Redesigning a minibinder against a bacterial DUF1284 protein

The binder covers a varied surface on its target, a bacterial DUF1284 domain-containing protein. A short exposed strand lies between the end of a helix and a loop rich in histidine, proline and tyrosine, with further loops and a charged helix alongside.

Target sequence: MAATFPISHGPISSERMASIMRARPHHLLDIISQIGGGGEFRPHPYSHAVHTVAEQVMADPEVLITFLVGADDICDPCVHLVAGRCDDMLTHLDPPRSKQDYNDDLDRRLLAYFGMTEGQQITFRDYLRIIRAHFDGLEQVCSHPGEDPAARRERLDHGLQHFGV

The starting minibinder has 87 residues: MSRDDDLSLFLRRKFELSGSRFVADVYYDDDDDSVVLEIDKDGEEIYEIELKDDIDDDELDNPDFYFNVAKKWLSENGYDMDEYKYV

The binder's first strand runs beside target Gly38 to Arg42, an acidic binder loop reaches toward target Tyr46 and Thr91, and the helix after that loop faces target Gln34 and Arg155. All structures and outcomes here are computed predictions, and no binding has been measured. Each round tests one or more replacements on the working design, the best one so far. Residues belong to the binder unless marked as the target's.

1. Pro63 to Tyr, in the binder's first helix, is predicted to bind more tightly. Proline rests only against target Gln34, whereas tyrosine also reaches target Phe41 and His44. The larger aromatic side chain probably fills space beside these rings that proline leaves empty. Elsewhere, Arg13 gains a hydrogen bond to target Gln34, and Asp61 comes near the like charge of target Asp88. Tyr63 enters the working design.

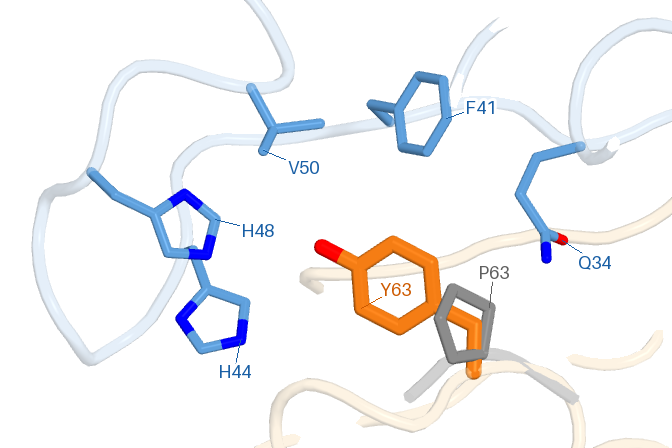
Pro63 to Tyr, with the old side chain in gray, the new one in orange, and target Gln34, Phe41, His44, His48 and Val50 in blue. Only one of the repeated predictions is pictured each time, with dashes for its possible hydrogen bonds; the description keeps to bonds found in a majority of the models.

2. With Leu9 to Gln, in the first strand, predicted binding is weaker. Leucine lies against target Arg42, and glutamine keeps that contact while adding a hydrogen bond to it. The contacts alone do not explain the loss, though a hydrogen bond may bring little when both partners could bond to water instead. Leu9 stays.

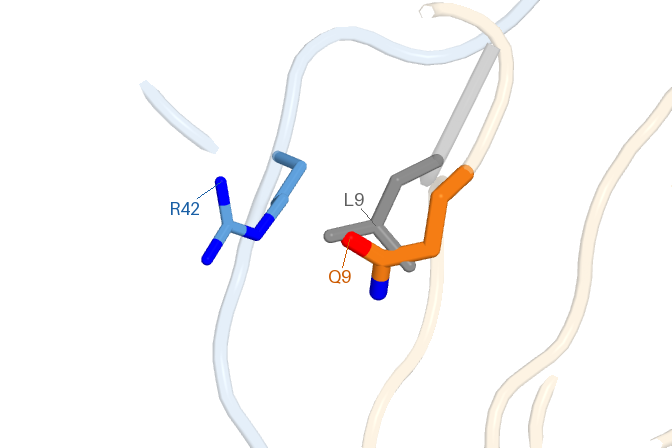
Leu9 to Gln beside target Arg42.

3. Val26 to Leu, in the second strand, and Glu59 to Val, in the acidic loop, together make predicted binding much stronger. Neither position touches the target consistently, before or after, so direct contacts offer no explanation. An effect on the binder's own packing or loop shape is possible, but the credit cannot be assigned to either replacement. Both are carried forward.

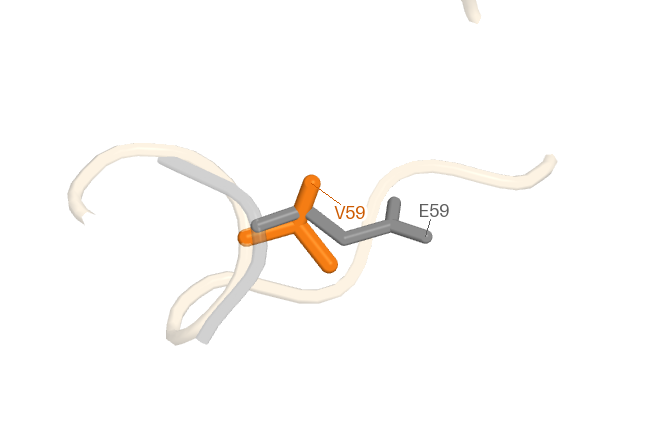
Glu59 to Val, with no target residue near enough to be drawn.

4. Leu11 to Phe, in the first strand, is predicted to bind better. Leucine touches only target Phe41, while phenylalanine spreads across target Gln34, Gly39, Glu40 and Phe41. Its broad, flat ring seems to suit this junction of helix and strand, which Tyr63 also contacts. The gain comes even though Asp58 loses a backbone hydrogen bond to target Tyr46. Phe11 is kept.

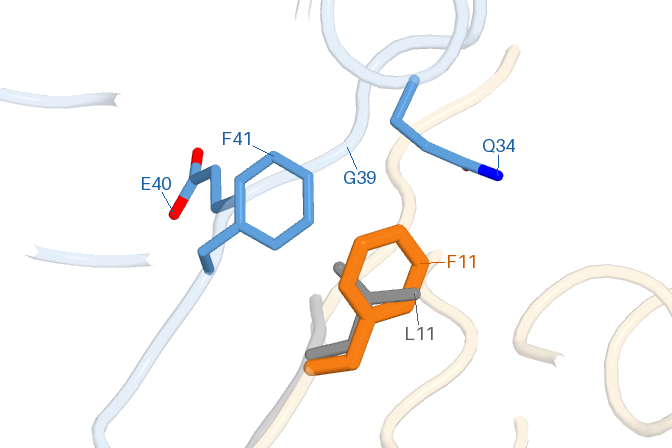
Leu11 to Phe with target Gln34, Gly39, Glu40 and Phe41.

5. Phe10 to Met and Phe11 to Val, neighbors in the first strand, give a design predicted to bind far more weakly. Beforehand, Phe10 pairs its backbone with target Arg42 and leans on target His44 and Pro45, while Phe11 covers the patch around target Phe41. Afterward, the binder cannot be placed reliably, so no new contacts can be described. Losing both rings plausibly unseats the strand, although their separate shares are unknown. Both phenylalanines remain.

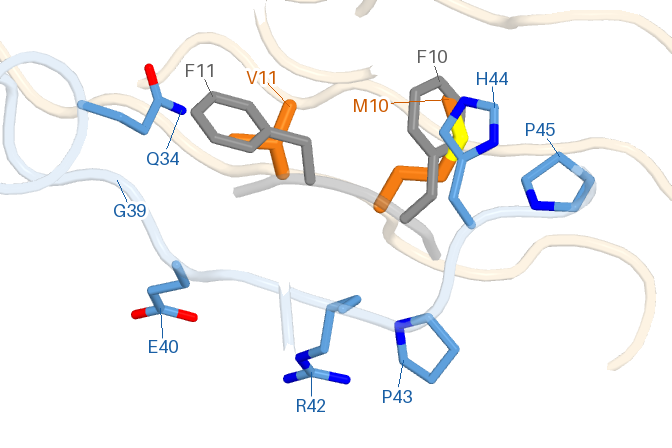
Phe10 to Met and Phe11 to Val, with target residues including Gln34, Glu40, Arg42, His44 and Pro45.

6. For Arg13 to Ser, in the first strand, with Leu60 to Phe, in the acidic loop, predicted binding is much weaker. Arginine hydrogen-bonds to target Gln34 and lies against target Gly37, whereas serine only bonds to that glycine's backbone. Phe60 retains leucine's contacts with target Pro45 and Tyr46, but packing against target His44 takes the place of a backbone hydrogen bond to it. Tyr63 also loses touch with target Gln34. This round alone cannot divide the blame, and neither replacement is kept.

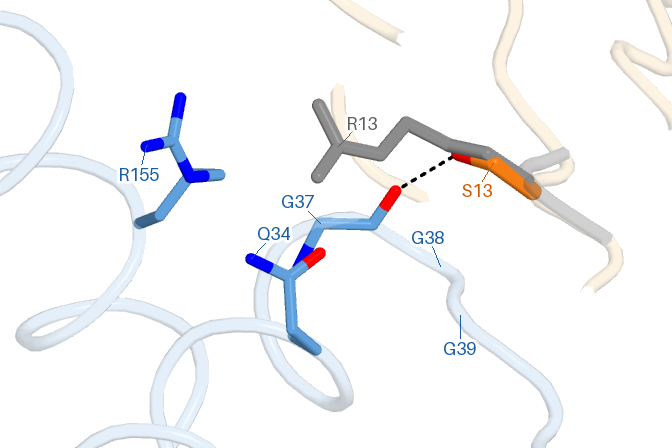
Arg13 to Ser with target Gln34, Gly37, Gly38, Gly39 and Arg155.

7. Ile55 to Gly, in the acidic loop, leaves predicted binding about the same. Neither residue makes a lasting contact with the target, which may be why the side chain can go. New packing of Lys14 against target Glu40 and of Asp58 against target Lys99 brings no clear benefit. The working design retains Ile55.

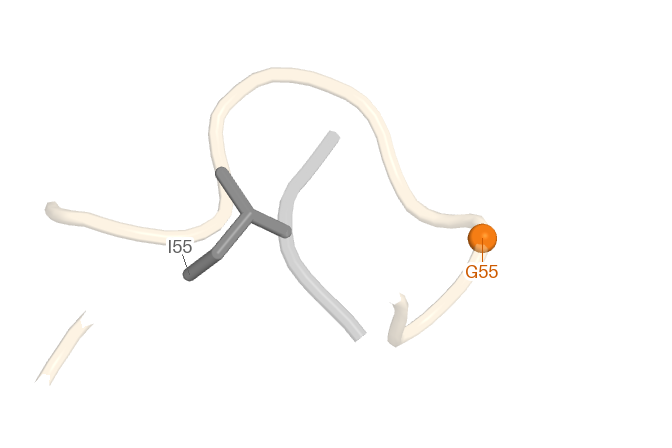
Ile55 to Gly, with the old binder laid onto the new pose and no target residue close enough to draw.

8. Arg13 to Ser, this time alone, is predicted to bind worse. Again a hydrogen bond to the backbone of target Gly37 replaces arginine's packing there and its bond to target Gln34. The long side chain's reach apparently outweighs the cost of sitting near the positive charge of target Arg155. The loss is smaller than in round 6, suggesting that Phe60 added to the damage in that pairing. Arg13 stays.

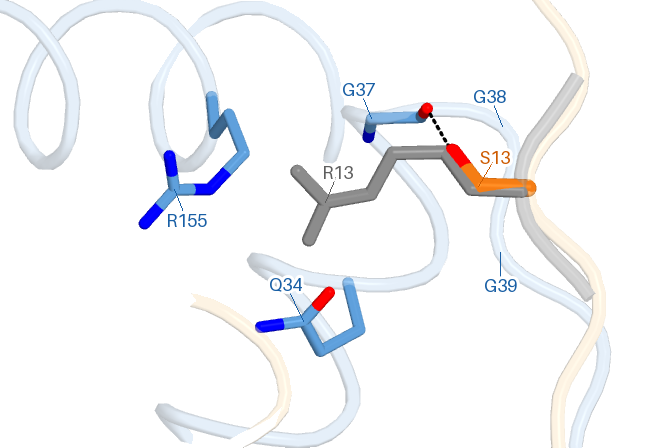
Arg13 to Ser near target Gln34, Gly37 through Gly39, and Arg155.

9. Val87 to Leu, at the end of the binder chain, makes no appreciable difference to predicted binding. Valine just grazes target Gly38, and leucine finds no regular partner, so this position appears peripheral. The replacement is set aside.

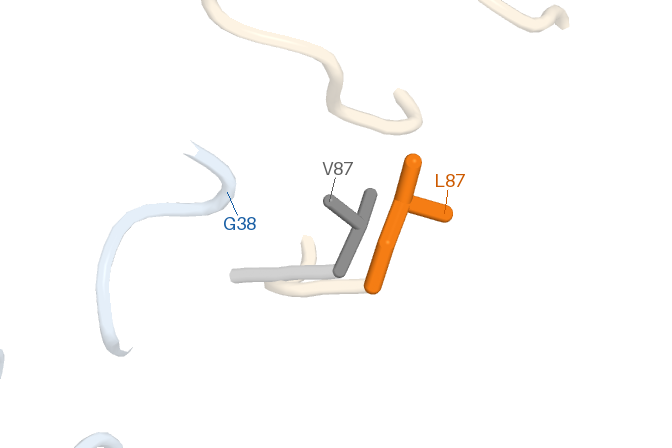
Val87 to Leu with target Gly38.

10. Leu9 to Gln, retried on the present working design, leaves predicted binding essentially unchanged. Both side chains lie against target Arg42, now without the added hydrogen bond. Comparison with round 2 suggests that a replacement's effect can depend on the rest of the design, though glutamine helps in neither setting. Leu9 is retained.

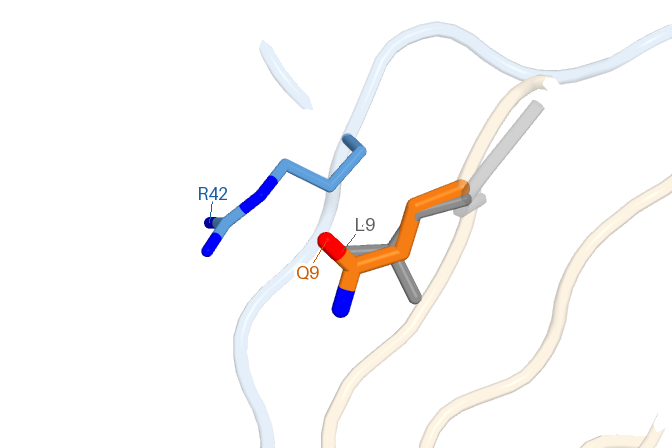
Leu9 to Gln next to target Arg42.

11. With Asp56 to Thr, in the acidic loop, predicted binding holds about level. Aspartate hydrogen-bonds to target Thr91, while threonine merely brushes target Tyr46 and Thr91. That bond therefore seems to contribute little. Asp56 stays.

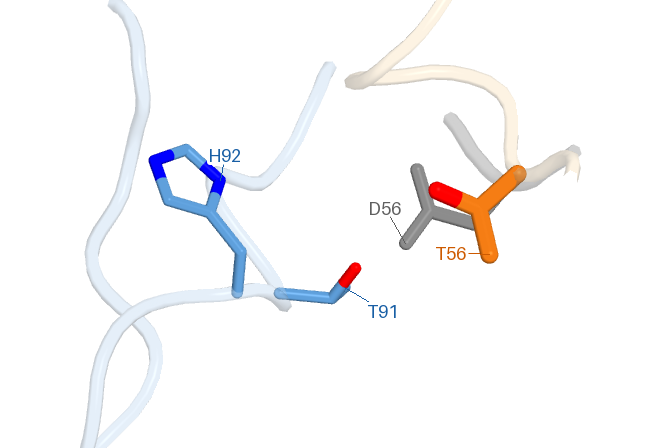
Asp56 to Thr with target Thr91 and His92.

12. Asp56 to Gly is predicted to bind about as well as the working design. The hydrogen bond to target Thr91 again gives way to faint contact with target Tyr46 and Thr91. Since glycine has no side chain, neither charge nor bulk appears necessary here. It is not adopted.

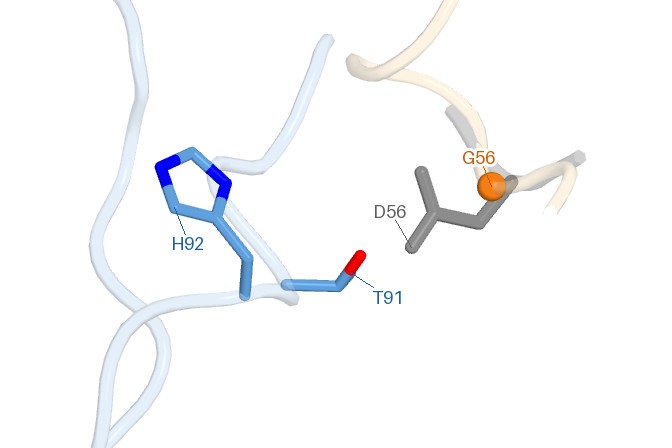
Asp56 to Gly beside target Thr91 and His92.

13. Lys14 to Ala, in the first strand, has little effect on predicted binding. The salt bridge to target Glu40 disappears, but the backbone hydrogen bond to target Gly38 survives. Meanwhile Arg12 stops packing against target Glu40, and Tyr86 gains a hydrogen bond to the backbone of target Ala151. Either the salt bridge is worth little or the new bond offsets its loss. Lys14 remains.

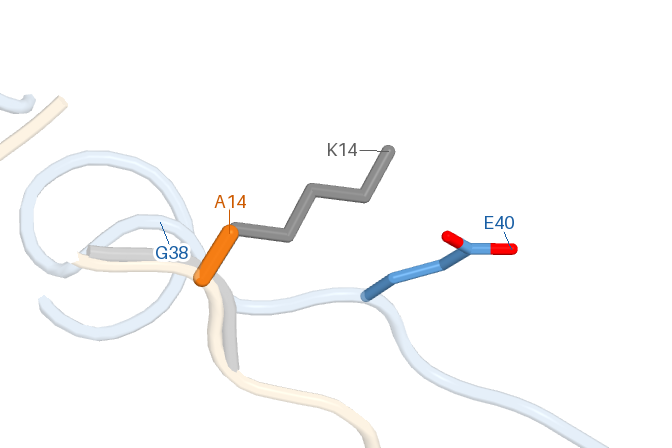
Lys14 to Ala with target Gly38 and Glu40.

14. Arg13 to Ser combined with Phe67 to Tyr, in the first helix, is predicted to bind more weakly. Serine once more trades arginine's contacts for a bond to the backbone of target Gly37. Tyr67 settles against target Arg155, where phenylalanine has no consistent contact. The outcome resembles that of serine alone, so the tyrosine apparently does not compensate. Both are dropped.

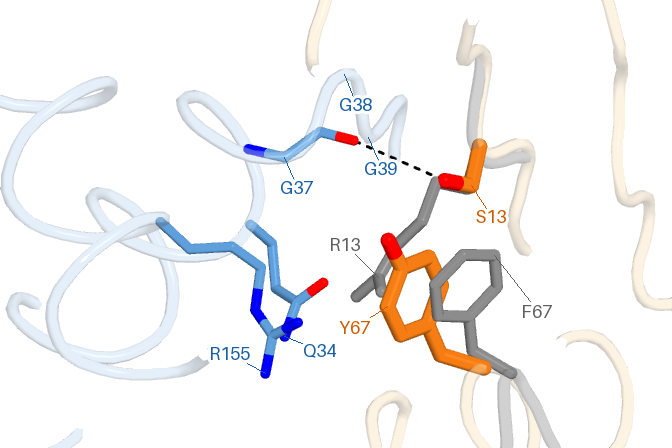
Arg13 to Ser and Phe67 to Tyr, with target Gln34, Gly37, Gly38, Gly39 and Arg155.

15. After Asp56 to Glu, predicted binding is much as before. Glutamate preserves the negative charge but makes only slight contact with target Thr91, losing the hydrogen bond. As with threonine and glycine, the bond looks dispensable. The working design keeps Asp56.

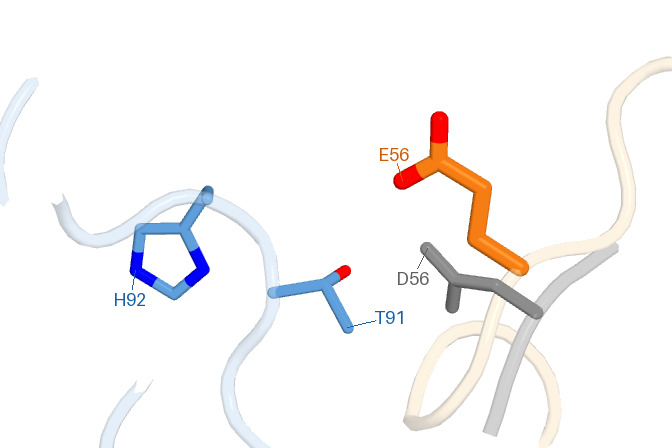
Asp56 to Glu near target Thr91 and His92.

The best design overall is the one reached in round 4, carrying Leu11 to Phe, Val26 to Leu, Glu59 to Val and Pro63 to Tyr. It is predicted to bind far more tightly than the start, and its interface is modelled with confidence.

Final sequence: MSRDDDLSLFFRRKFELSGSRFVADLYYDDDDDSVVLEIDKDGEEIYEIELKDDIDDDVLDNYDFYFNVAKKWLSENGYDMDEYKYV

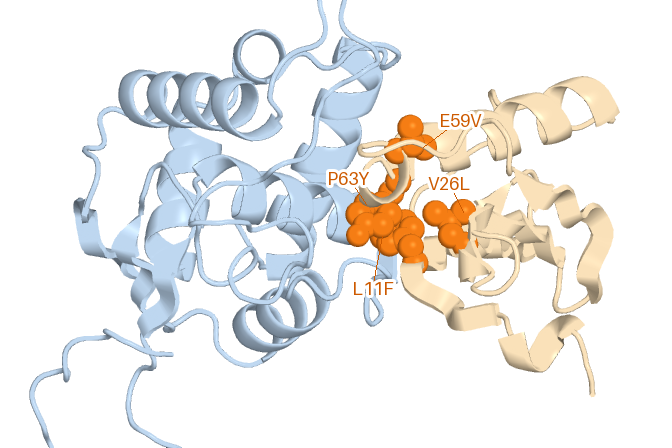
The whole final complex, with the target in pale blue, the binder in pale orange and the side chains that differ from the start as orange spheres.

Against this target, the predictions favor a binder strand whose backbone pairs with target Arg42, Glu40 and Gly38 through positions 10, 12 and 14. They favor aromatic side chains at positions 11 and 63, both against target Gln34 and Phe41, and a long, polar arginine at position 13 that reaches target Gln34. Phe10 and Leu60 cover the target loop from His44 to Tyr46 and look worth preserving, although neither is tested alone. Leu26 and Val59 are favored as a pair despite lacking steady contacts. Asp61 and Asp64 form modelled salt bridges with target Lys99 and Arg155, but their importance is untested.

The predictions disfavor removing the rings at positions 10 and 11 together and shortening Arg13 to serine, especially alongside phenylalanine at position 60. Glutamine at position 9 is neutral at best, while positions 14, 55, 56 and 87 tolerate the replacements tried without any predicted gain.